# Mutating an antibody against a four-helix bundle

The target is a four helix bundle protein from the Microgenomates group: MDSEIKSYKDLKIWQLATELIIKSYRLLNTFPREEKFGIVSQAKDSVVSVAANIAESFGRYHFKDRLKFIYNSRGSLLETESHLIISEKLGFIKANNKSLYLEILLDIKILGIKINNYISSLSKTINHYKS

The starting antibody Fv, numbered sequentially along each chain: VH: QVQLVESGGGVVQPGRSLRLSCAASGFTFSRFDMHWVRQAPGKGLEWVAIINRFETLKYYADSVKGRFTISRDNSKNTLHLQMNSLRAEDTAIYYCARARIEIISDGVSEPLDVWGQGTTVTVSS VL: QSVLTQPPSVSEAPRQRVTISCSGSSSNMENNEINWYQQFPGKAPKLLIYYNNKRPSGVSDRFSGSKSGTSASLAISGLQSEDEAYYYCAADHMFIPLEVFGGGTKLTVL

Modelled complex:
């Protein structure tokens, strides 16, 4: 682990997850009121979990437990992507929000790559100590 | 056509303040993270600060932390560096630079792909 | 603090190949991607290589980069007098918004 990483707040993945939450809330708040407790609630929960799992990983003593929460973050990111793609197919993304939707999907792709790289880094650290 | 132009440099006494500006043109400024990088006379490049495109994240080199503030105005396509409590060692050419997101297979890179020509700050008695 | 070490200068004859090294601690290199910048005297830096070995559009294939272990290298083949400049490596941290420049290398074409 790099000595320059003093808090989960220093991580690019947490910072990007925070921005993804803000953008996702802005988009989801334009959805039909009927979806407030439907797909809107589900997508808000999953996108918040992306950041929450990253933060929780720093509260774990063992690297295996830390890695588990980073995997959970990745799972929540994919769940968020699925909710948003389904929302577009259901017609909830109006023309004036199409650009925001596409920007969110690009941010999810970028964040997914960075999460995978962080998982790889943590996995190497764990394997090093085992051998 | 893509261009960054710095301004606001000058000669100041230690302890004083200066505000640098960087005007962007030829691209969608609000889509890019922006950096300040400086170069003391006869010396190498030193990274100074970054501000993300969302204006929510600002990071500074230890040498300027607490004295410098990076900011941006996306509606005016401008980047700023407020430099307080200036010291002789802050004497440098100050460049603004654009970070371009490059998605590569299993990686993301954010190199500084566009640089301004710099503005000179001289801190002397 | 982590330091990227470059030789202060290198020189080589025209049409030959020259290599400029960039080395750091394992923590500086393992979790960092390396960029290279070219700077002519009195001019702004220009991106030459990113992500260890990728060339931006418009950069000659005479320039190549590599990264291995605790070091990175910039190679210039078919050396030309117009390649005479300063060359900087930069470590872009993969996980935090931290960037560090090397001290720079002056290339002289003999």
């Amino acid at each position: 682990m790099d000595s320059e990483i003093k808090s989960y707040k220093d991580l690019k993945i947490w910072q990007l997850a925070t921005e993804l939450i803000i953008k996702s809330y802005r988009l989801l708040n334009t959805f039909p009121r009927e979806e407030k407790f439907g797909i809107v609630s589900q997508a808000k929960d999953s996108v918040v979990s992306v950041a929450a799992n990253i933060a929780e990983s720093f509260g774990r003593y063992h690297f295996k437990d830390r890695l588990k929460f980073i995997y959970n973050s990745r799972g929540s990111l994919l769940e968020t992507e699925s909710h948003l793609i389904i929302s577009e197919k259901l017609g909830f993304i109006k023309a004036n929000n199409k650009s925001l939707y596409l920007e969110i999907l690009l941010d999810i792709k970028i964040l997914g790559i960075k999460i995978n790289n962080y998982i790889s880094s943590l996995s190497k650290t764990i394997n090093h100590y085992k051998s | 056509q893509v261009q960054l132009v710095e301004s606001g440099g000058g000669v100041v006494q230690p302890g004083r303040s200066l505000r640098l500006s960087c005007a962007a043109s030829g691209f969608t400024f609000s889509r890019f993270d922006m950096h300040w990088v400086r170069q003391a006379p006869g010396k190498g490049l030193e990274w100074v600060a970054i501000i993300n495109r969302f204006e929510t994240l600002k990071y500074y080199a230890d040498s300027v932390k607490g004295r410098f503030t990076i900011s941006r105005d996306n509606s005016k396509n401008t980047l700023h560096l407020q430099m307080n409590s200036l010291r002789a060692e802050d004497t440098a050419i100050y460049y603004c630079a654009r970070a371009r997101i490059e998605i590569i297979s299993d990686g993301v890179s954010e190199p500084l792909d566009v640089w301004g020509q710099g503005t000179t700050v001289t801190v002397s008695s | 603090q982590s330091v990227l070490t470059q030789p202060p200068s290198v020189s080589e004859a025209p049409r030959q190949r020259v290599t400029i090294s960039c080395s750091g601690s394992s923590s500086n290199m393992e979790n960092n991607e390396i960029n290279w910048y070219q700077q002519f005297p009195g001019k702004a830096p220009k991106l030459l290589i990113y992500y260890n070995n990728k060339r931006p559009s418009g950069v000659s294939d005479r320039f190549s980069g590599s990264k291995s272990g605790t070091s990175a290298s910039l190679a210039i083949s078919g050396l030309q007098s117009e390649d005479e400049a300063y060359y900087y490596c930069a470590a872009d941290h993969m996980f935090i918004p931290l960037e560090v420049f090397g001290g720079g290398t002056k290339l002289t074409v003999l």

All structures and binding effects here are computed predictions, not laboratory measurements.

## Mutant 1

In the VH CDR-H2 loop, asparagine 52 goes to arginine, glutamate 55 to leucine and leucine 57 to proline. VH Asn52 grazes target Glu19, VH Glu55 has no steady partner, and VH Leu57 rests on target Gln15.

Put simply, the predicted grip tightens, making this mutant the incumbent. VH Arg52 hydrogen-bonds to target Gln15, VH Pro57 keeps the packing there, and VH Leu55 meets target Thr18 and Ile22. Trading an idle charge for hydrophobic contact plausibly helps.

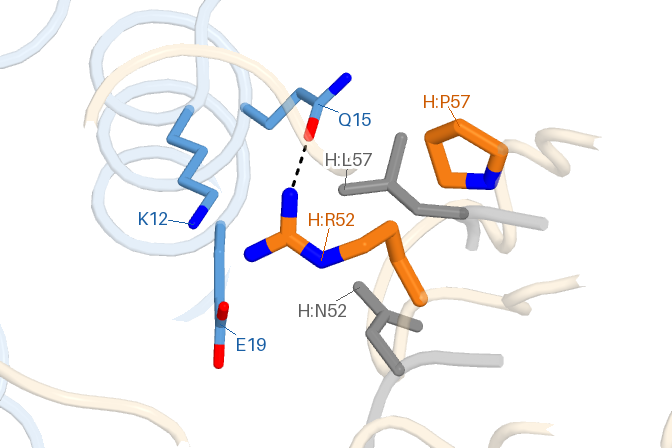
VH Arg52 and Pro57 near target Gln15 and Glu19, with old side chains gray, new ones orange and target residues blue. Throughout, dashed lines are the polar contacts of just the one model drawn; the text follows the consensus of the predictions, so the two can differ.

## Mutant 2

VH phenylalanine 54 goes to methionine, VL isoleucine 96 to lysine and VL proline 97 to tryptophan. The first packs against target Glu19, Ile22 and Lys23, the second against Glu4, Ile5 and Asp10, the third against Lys12.

This variant is predicted to bind about as well, and the incumbent stays. VH Met54 retains only target Lys23 and VL Lys96 makes glancing contact, while VL Trp97 adds a hydrogen bond to target Gln15. Gains and losses may cancel.

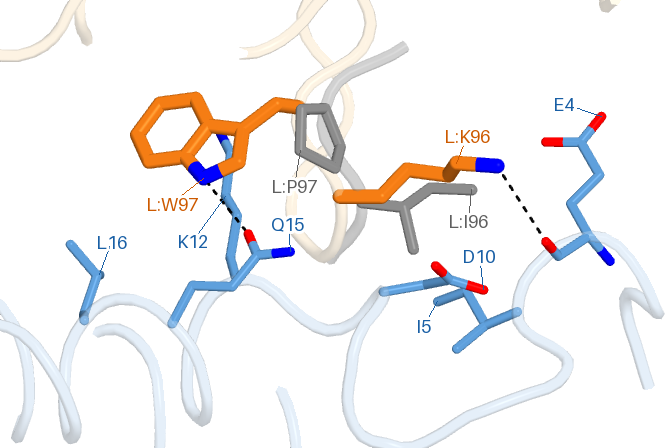
VL Lys96 and Trp97 near target Glu4, Lys12 and Gln15.

## Mutant 3

VH phenylalanine 54 goes to tyrosine, VH glycine 107 to phenylalanine and VL isoleucine 96 to arginine. The glycine, in CDR-H3, skims target Ile113 and Asn117; the others sit as before.

The computed verdict is a severely impaired binder. VH Tyr54 hydrogen-bonds to target Arg26 and VL Arg96 forms a salt bridge with target Glu4, but the pose shifts and VH Arg52, Arg53 and Leu55 lose contacts. VH Phe107 gains nothing and may distort its loop.

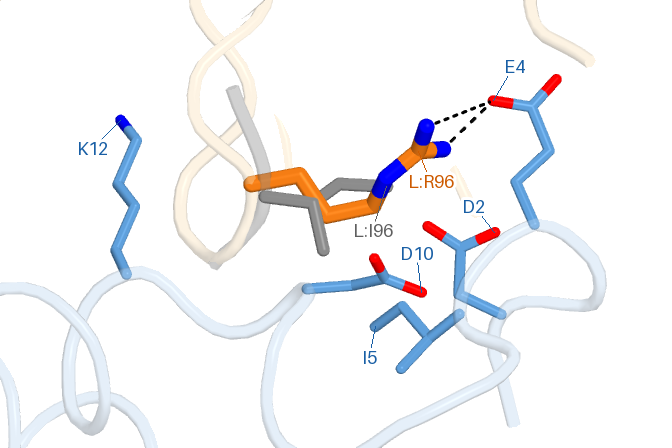
VL Arg96 near target Glu4, Ile5 and Lys12.

## Mutant 4

VH glycine 107 goes to tyrosine, VL histidine 93 to serine and VL isoleucine 96 to leucine. The histidine's backbone hydrogen-bonds to target Lys12, and the isoleucine covers target Glu4, Ile5 and Asp10.

Compared with the incumbent, these mutations are predicted to reduce affinity. VL Ser93 keeps the backbone bond, but VL Leu96 exchanges its packing for another to target Lys12. That lost packing, or bulk at VH 107, could be responsible.

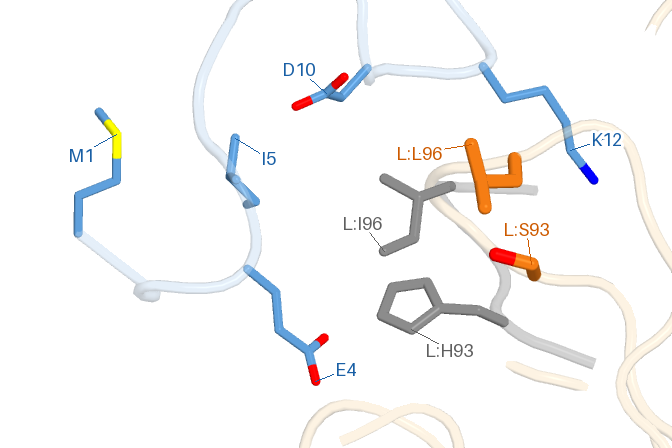
VL Leu96 and Ser93 near target Glu4, Ile5 and Lys12.

## Mutant 5

VH tyrosine 59 goes to phenylalanine, VH glycine 107 to serine and VL phenylalanine 95 to leucine. The tyrosine hydrogen-bonds to target Asp10 and Gln15; the phenylalanine, in CDR-L3, lies against target Asn117, Tyr118 and Ser121.

In short, the modelled hold is far weaker. VH Phe59 lacks the hydroxyl for those bonds, and VL Leu95 reaches target Ile5 but leaves Asn117 and Ser121. Even serine may be unwelcome at VH 107, where glycine perhaps permits an unusual backbone shape.

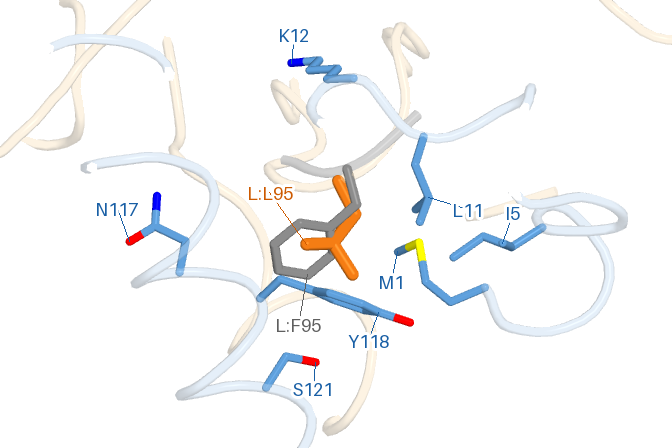
VL Leu95 near target Ile5, Asn117, Tyr118 and Ser121.

## Mutant 6

VH phenylalanine 54 goes to serine, VL histidine 93 to aspartate and VL methionine 94 to alanine. The methionine packs against target Asn117; the others sit as before.

This variant is expected to bind worse. VH Ser54 keeps only target Glu19, VL Asp93 adds target Met1, and VL Ala94 is probably too short to reach target Asn117.

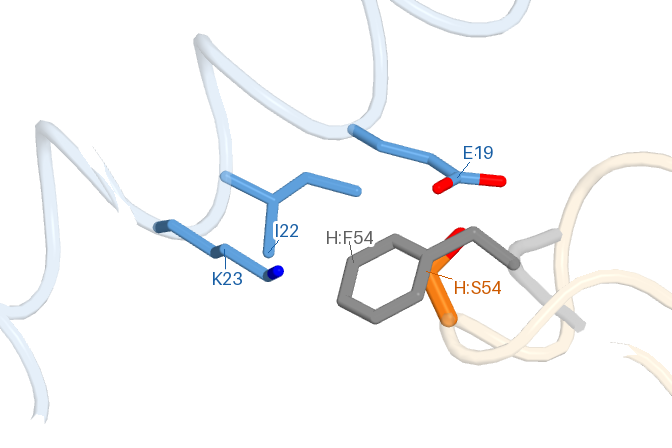
VH Ser54 near target Glu19, Ile22 and Lys23.

## Mutant 7

VH phenylalanine 54 goes to leucine, VH glutamate 110 to glutamine and VL proline 97 to threonine. The glutamate forms a salt bridge with target Lys114, and the proline rests on target Lys12.

The prediction reads as an equivalent binder, so the incumbent remains. VH Leu54 retains target Lys23, VL Thr97 hydrogen-bonds to target Gln15, and VH Gln110 loses the bridge, which seems dispensable or compensated.

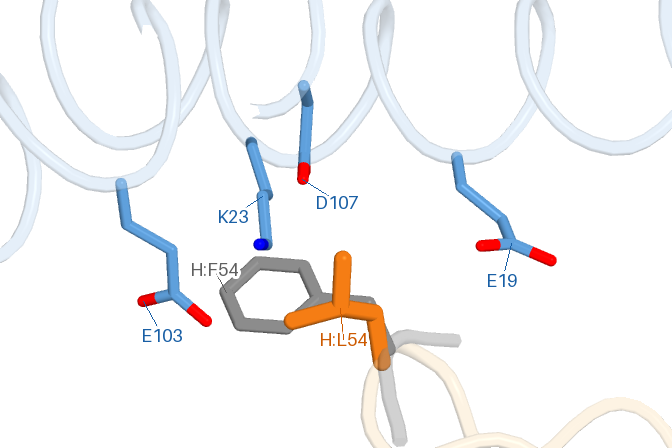
VH Leu54 near target Glu19 and Lys23, with the old binder overlaid on the new pose.

## Mutant 8

VH leucine 55 goes to isoleucine and VL phenylalanine 95 to tyrosine. The leucine touches target Thr18 and Ile22, the phenylalanine target Asn117, Tyr118 and Ser121.

Affinity is predicted to fall below the incumbent's. Both positions keep their packing, and VL Tyr95 adds a hydrogen bond to the backbone of target Asn117. However, VH Arg52, Pro57 and Tyr59 lose contacts, possibly because isoleucine's branching disturbs their loop.

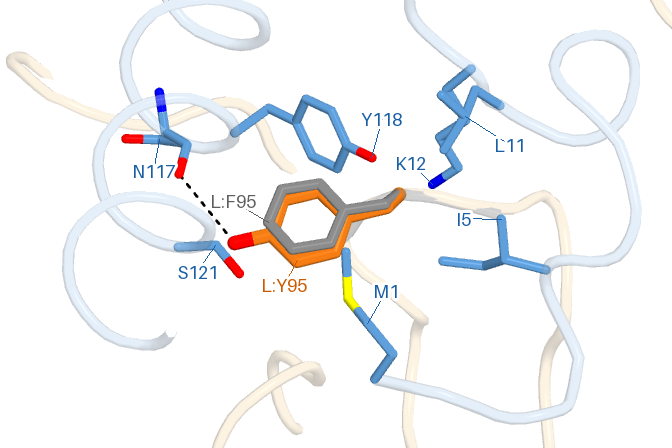
VL Tyr95 near target Asn117, Tyr118 and Ser121.

## Mutant 9

VL phenylalanine 95 goes to tyrosine, now alongside VL proline 97 to methionine. The phenylalanine sits as before, and the proline packs only on target Lys12.

Put simply, this mutant is predicted to stick more tightly and becomes the incumbent. The pose shifts: VL Tyr95 packs on target Ile5, Leu11 and Tyr118 and hydrogen-bonds to Ser121, while VL Met97 extends to target Leu16. Given mutant 8, the tyrosine's value probably depends on its companions.

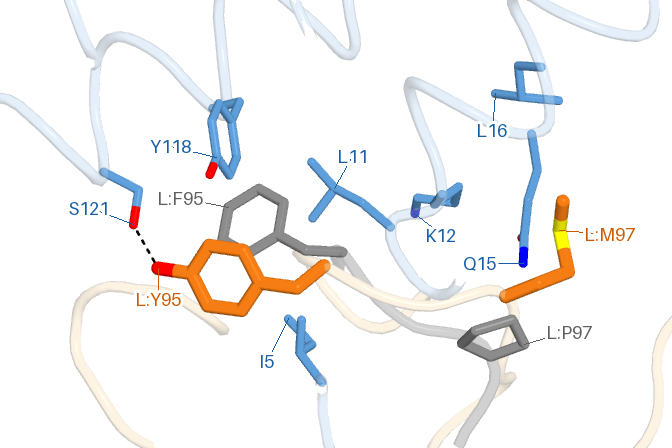
VL Tyr95 and Met97 near target Ile5, Leu16 and Ser121.

## Mutant 10

VH aspartate 106 goes to glutamate, VL serine 26 to valine and VL leucine 98 to proline. The aspartate brushes target Ile113; the others lack steady partners.

This variant binds worse in the prediction. VH Glu106 and VL Val26 only graze the target, and VL Pro98 gains a backbone hydrogen bond to target Lys12. These contacts do not explain the decline.

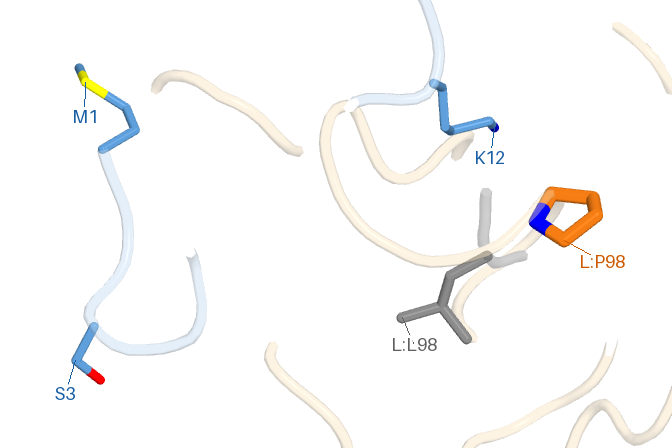
VL Pro98 near target Met1, Ser3 and Lys12.

## Mutant 11

VH tyrosine 59 goes to leucine and VL methionine 94 to tyrosine. The former now packs on target Gln15 and Glu19, hydrogen-bonding to Glu19; the latter rests on target Asn117.

The computed verdict is a greatly impaired binder. VH Leu59 keeps only target Gln15, and VL Tyr94 leaves target Asn117. Leucine may be too small for the first site, and a ring too bulky for the second.

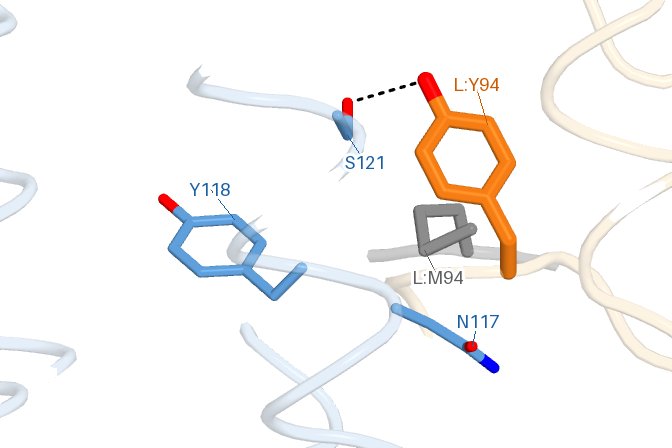
VL Tyr94 near target Asn117, Tyr118 and Ser121.

## Mutant 12

VH phenylalanine 54 goes to glycine, VL methionine 29 to tyrosine and VL methionine 94 to leucine. The phenylalanine now touches target Lys23, Leu100 and Glu103. VL Met29 has no steady partner, and VL Met94 meets target Asn117.

Together these mutations are predicted to enhance affinity, giving a new incumbent. VL Leu94 keeps target Asn117, VL Tyr29 makes no lasting contact, and VH Gly54 gives up its packing. Glycine may let the loop settle, since VH Leu55 gains target Glu19, but no mutation is isolated.

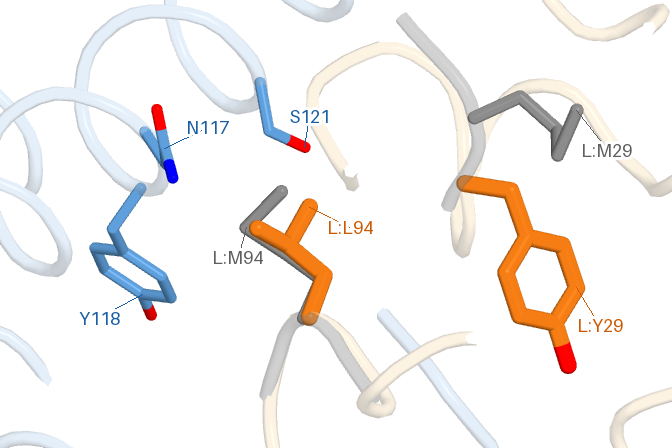
VL Leu94 and Tyr29, shown with target Asn117, Tyr118 and Ser121.

## Mutant 13

VH glycine 54 goes to valine, VL leucine 94 to glutamine and VL tyrosine 95 to phenylalanine. The glycine skims target Lys23 and Glu103, the leucine contacts target Asn117, and the tyrosine hydrogen-bonds to target Ser121.

In short, the predicted grip loosens. VH Val54 adds packing, but VL Gln94 only brushes target Asn117 and VL Phe95 loses the Ser121 bond. Either loss could matter.

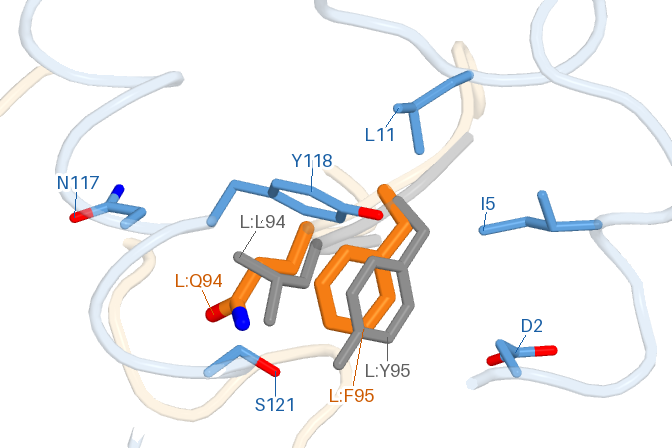
VL Phe95 and Gln94 near target Asn117, Tyr118 and Ser121.

## Mutant 14

In VH, glycine 54 goes to tyrosine, isoleucine 103 to valine and serine 105 to phenylalanine. The isoleucine packs on target Lys109, which the serine grazes.

This variant is predicted to bind worse. VH Val103 keeps target Lys109, the backbone of VH Phe105 hydrogen-bonds to it, and VH Tyr54 bonds to target Arg26. Yet VH Arg52 and Leu55 stop packing on target Glu19, perhaps displaced by the neighbouring ring.

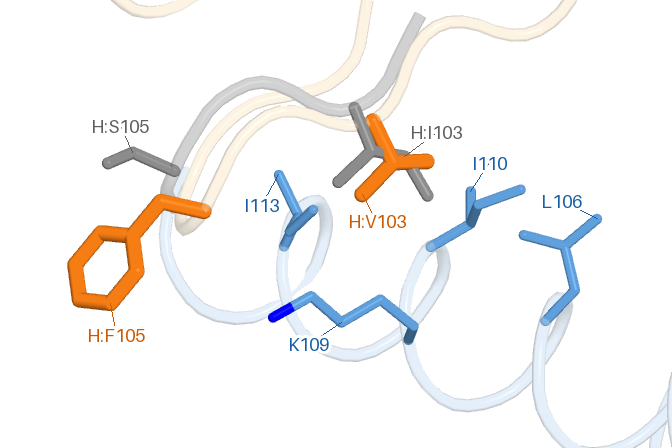
VH Val103 and Phe105 near target Leu106, Lys109 and Ile110.

## What this target wants

Mutant 12, which includes the mutations of mutants 1 and 9, is the overall best, with a confidently modelled interface and much better predicted binding than the start: VH: QVQLVESGGGVVQPGRSLRLSCAASGFTFSRFDMHWVRQAPGKGLEWVAIIRRGLTPKYYADSVKGRFTISRDNSKNTLHLQMNSLRAEDTAIYYCARARIEIISDGVSEPLDVWGQGTTVTVSS VL: QSVLTQPPSVSEAPRQRVTISCSGSSSNYENNEINWYQQFPGKAPKLLIYYNNKRPSGVSDRFSGSKSGTSASLAISGLQSEDEAYYYCAADHLYIMLEVFGGGTKLTVL

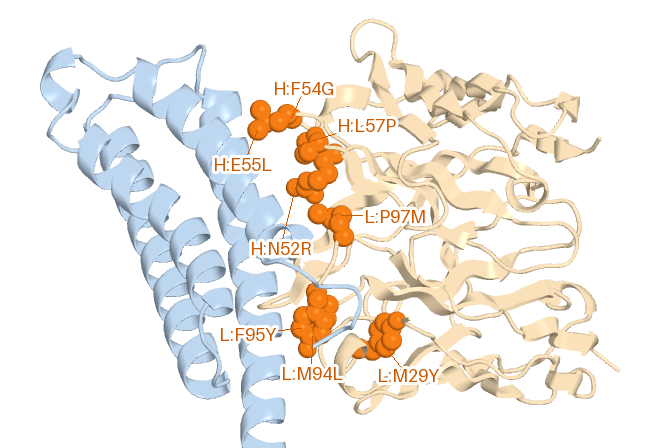
The final complex, with the target pale blue, the binder pale orange and mutated side chains as orange spheres.

In CDR-H2, the predictions favor arginines at VH 52 and 53 facing target Glu19 and Asp107, leucine at VH 55 on target Ile22, and tyrosine at VH 59 on target Gln15. VH 54 needs no large side chain. In CDR-H3, aliphatic VH Ile101, Ile103 and Val108 cover target Ile110, Lys109 and Ile113.

In CDR-L3, they favor a medium-sized hydrophobic residue at VL 94 on target Asn117, and VL Tyr95 with Met97, the ring packed between target Ile5 and Tyr118 and its hydroxyl bonded to Ser121. Backbone hydrogen bonds from this loop to target Lys12 persist throughout.

Mutants that replace VH Tyr59 or Gly107, put tyrosine at VH 54, or put alanine, glutamine or tyrosine at VL 94 all fare worse in the predictions. These changes look worth avoiding, though none is tested alone.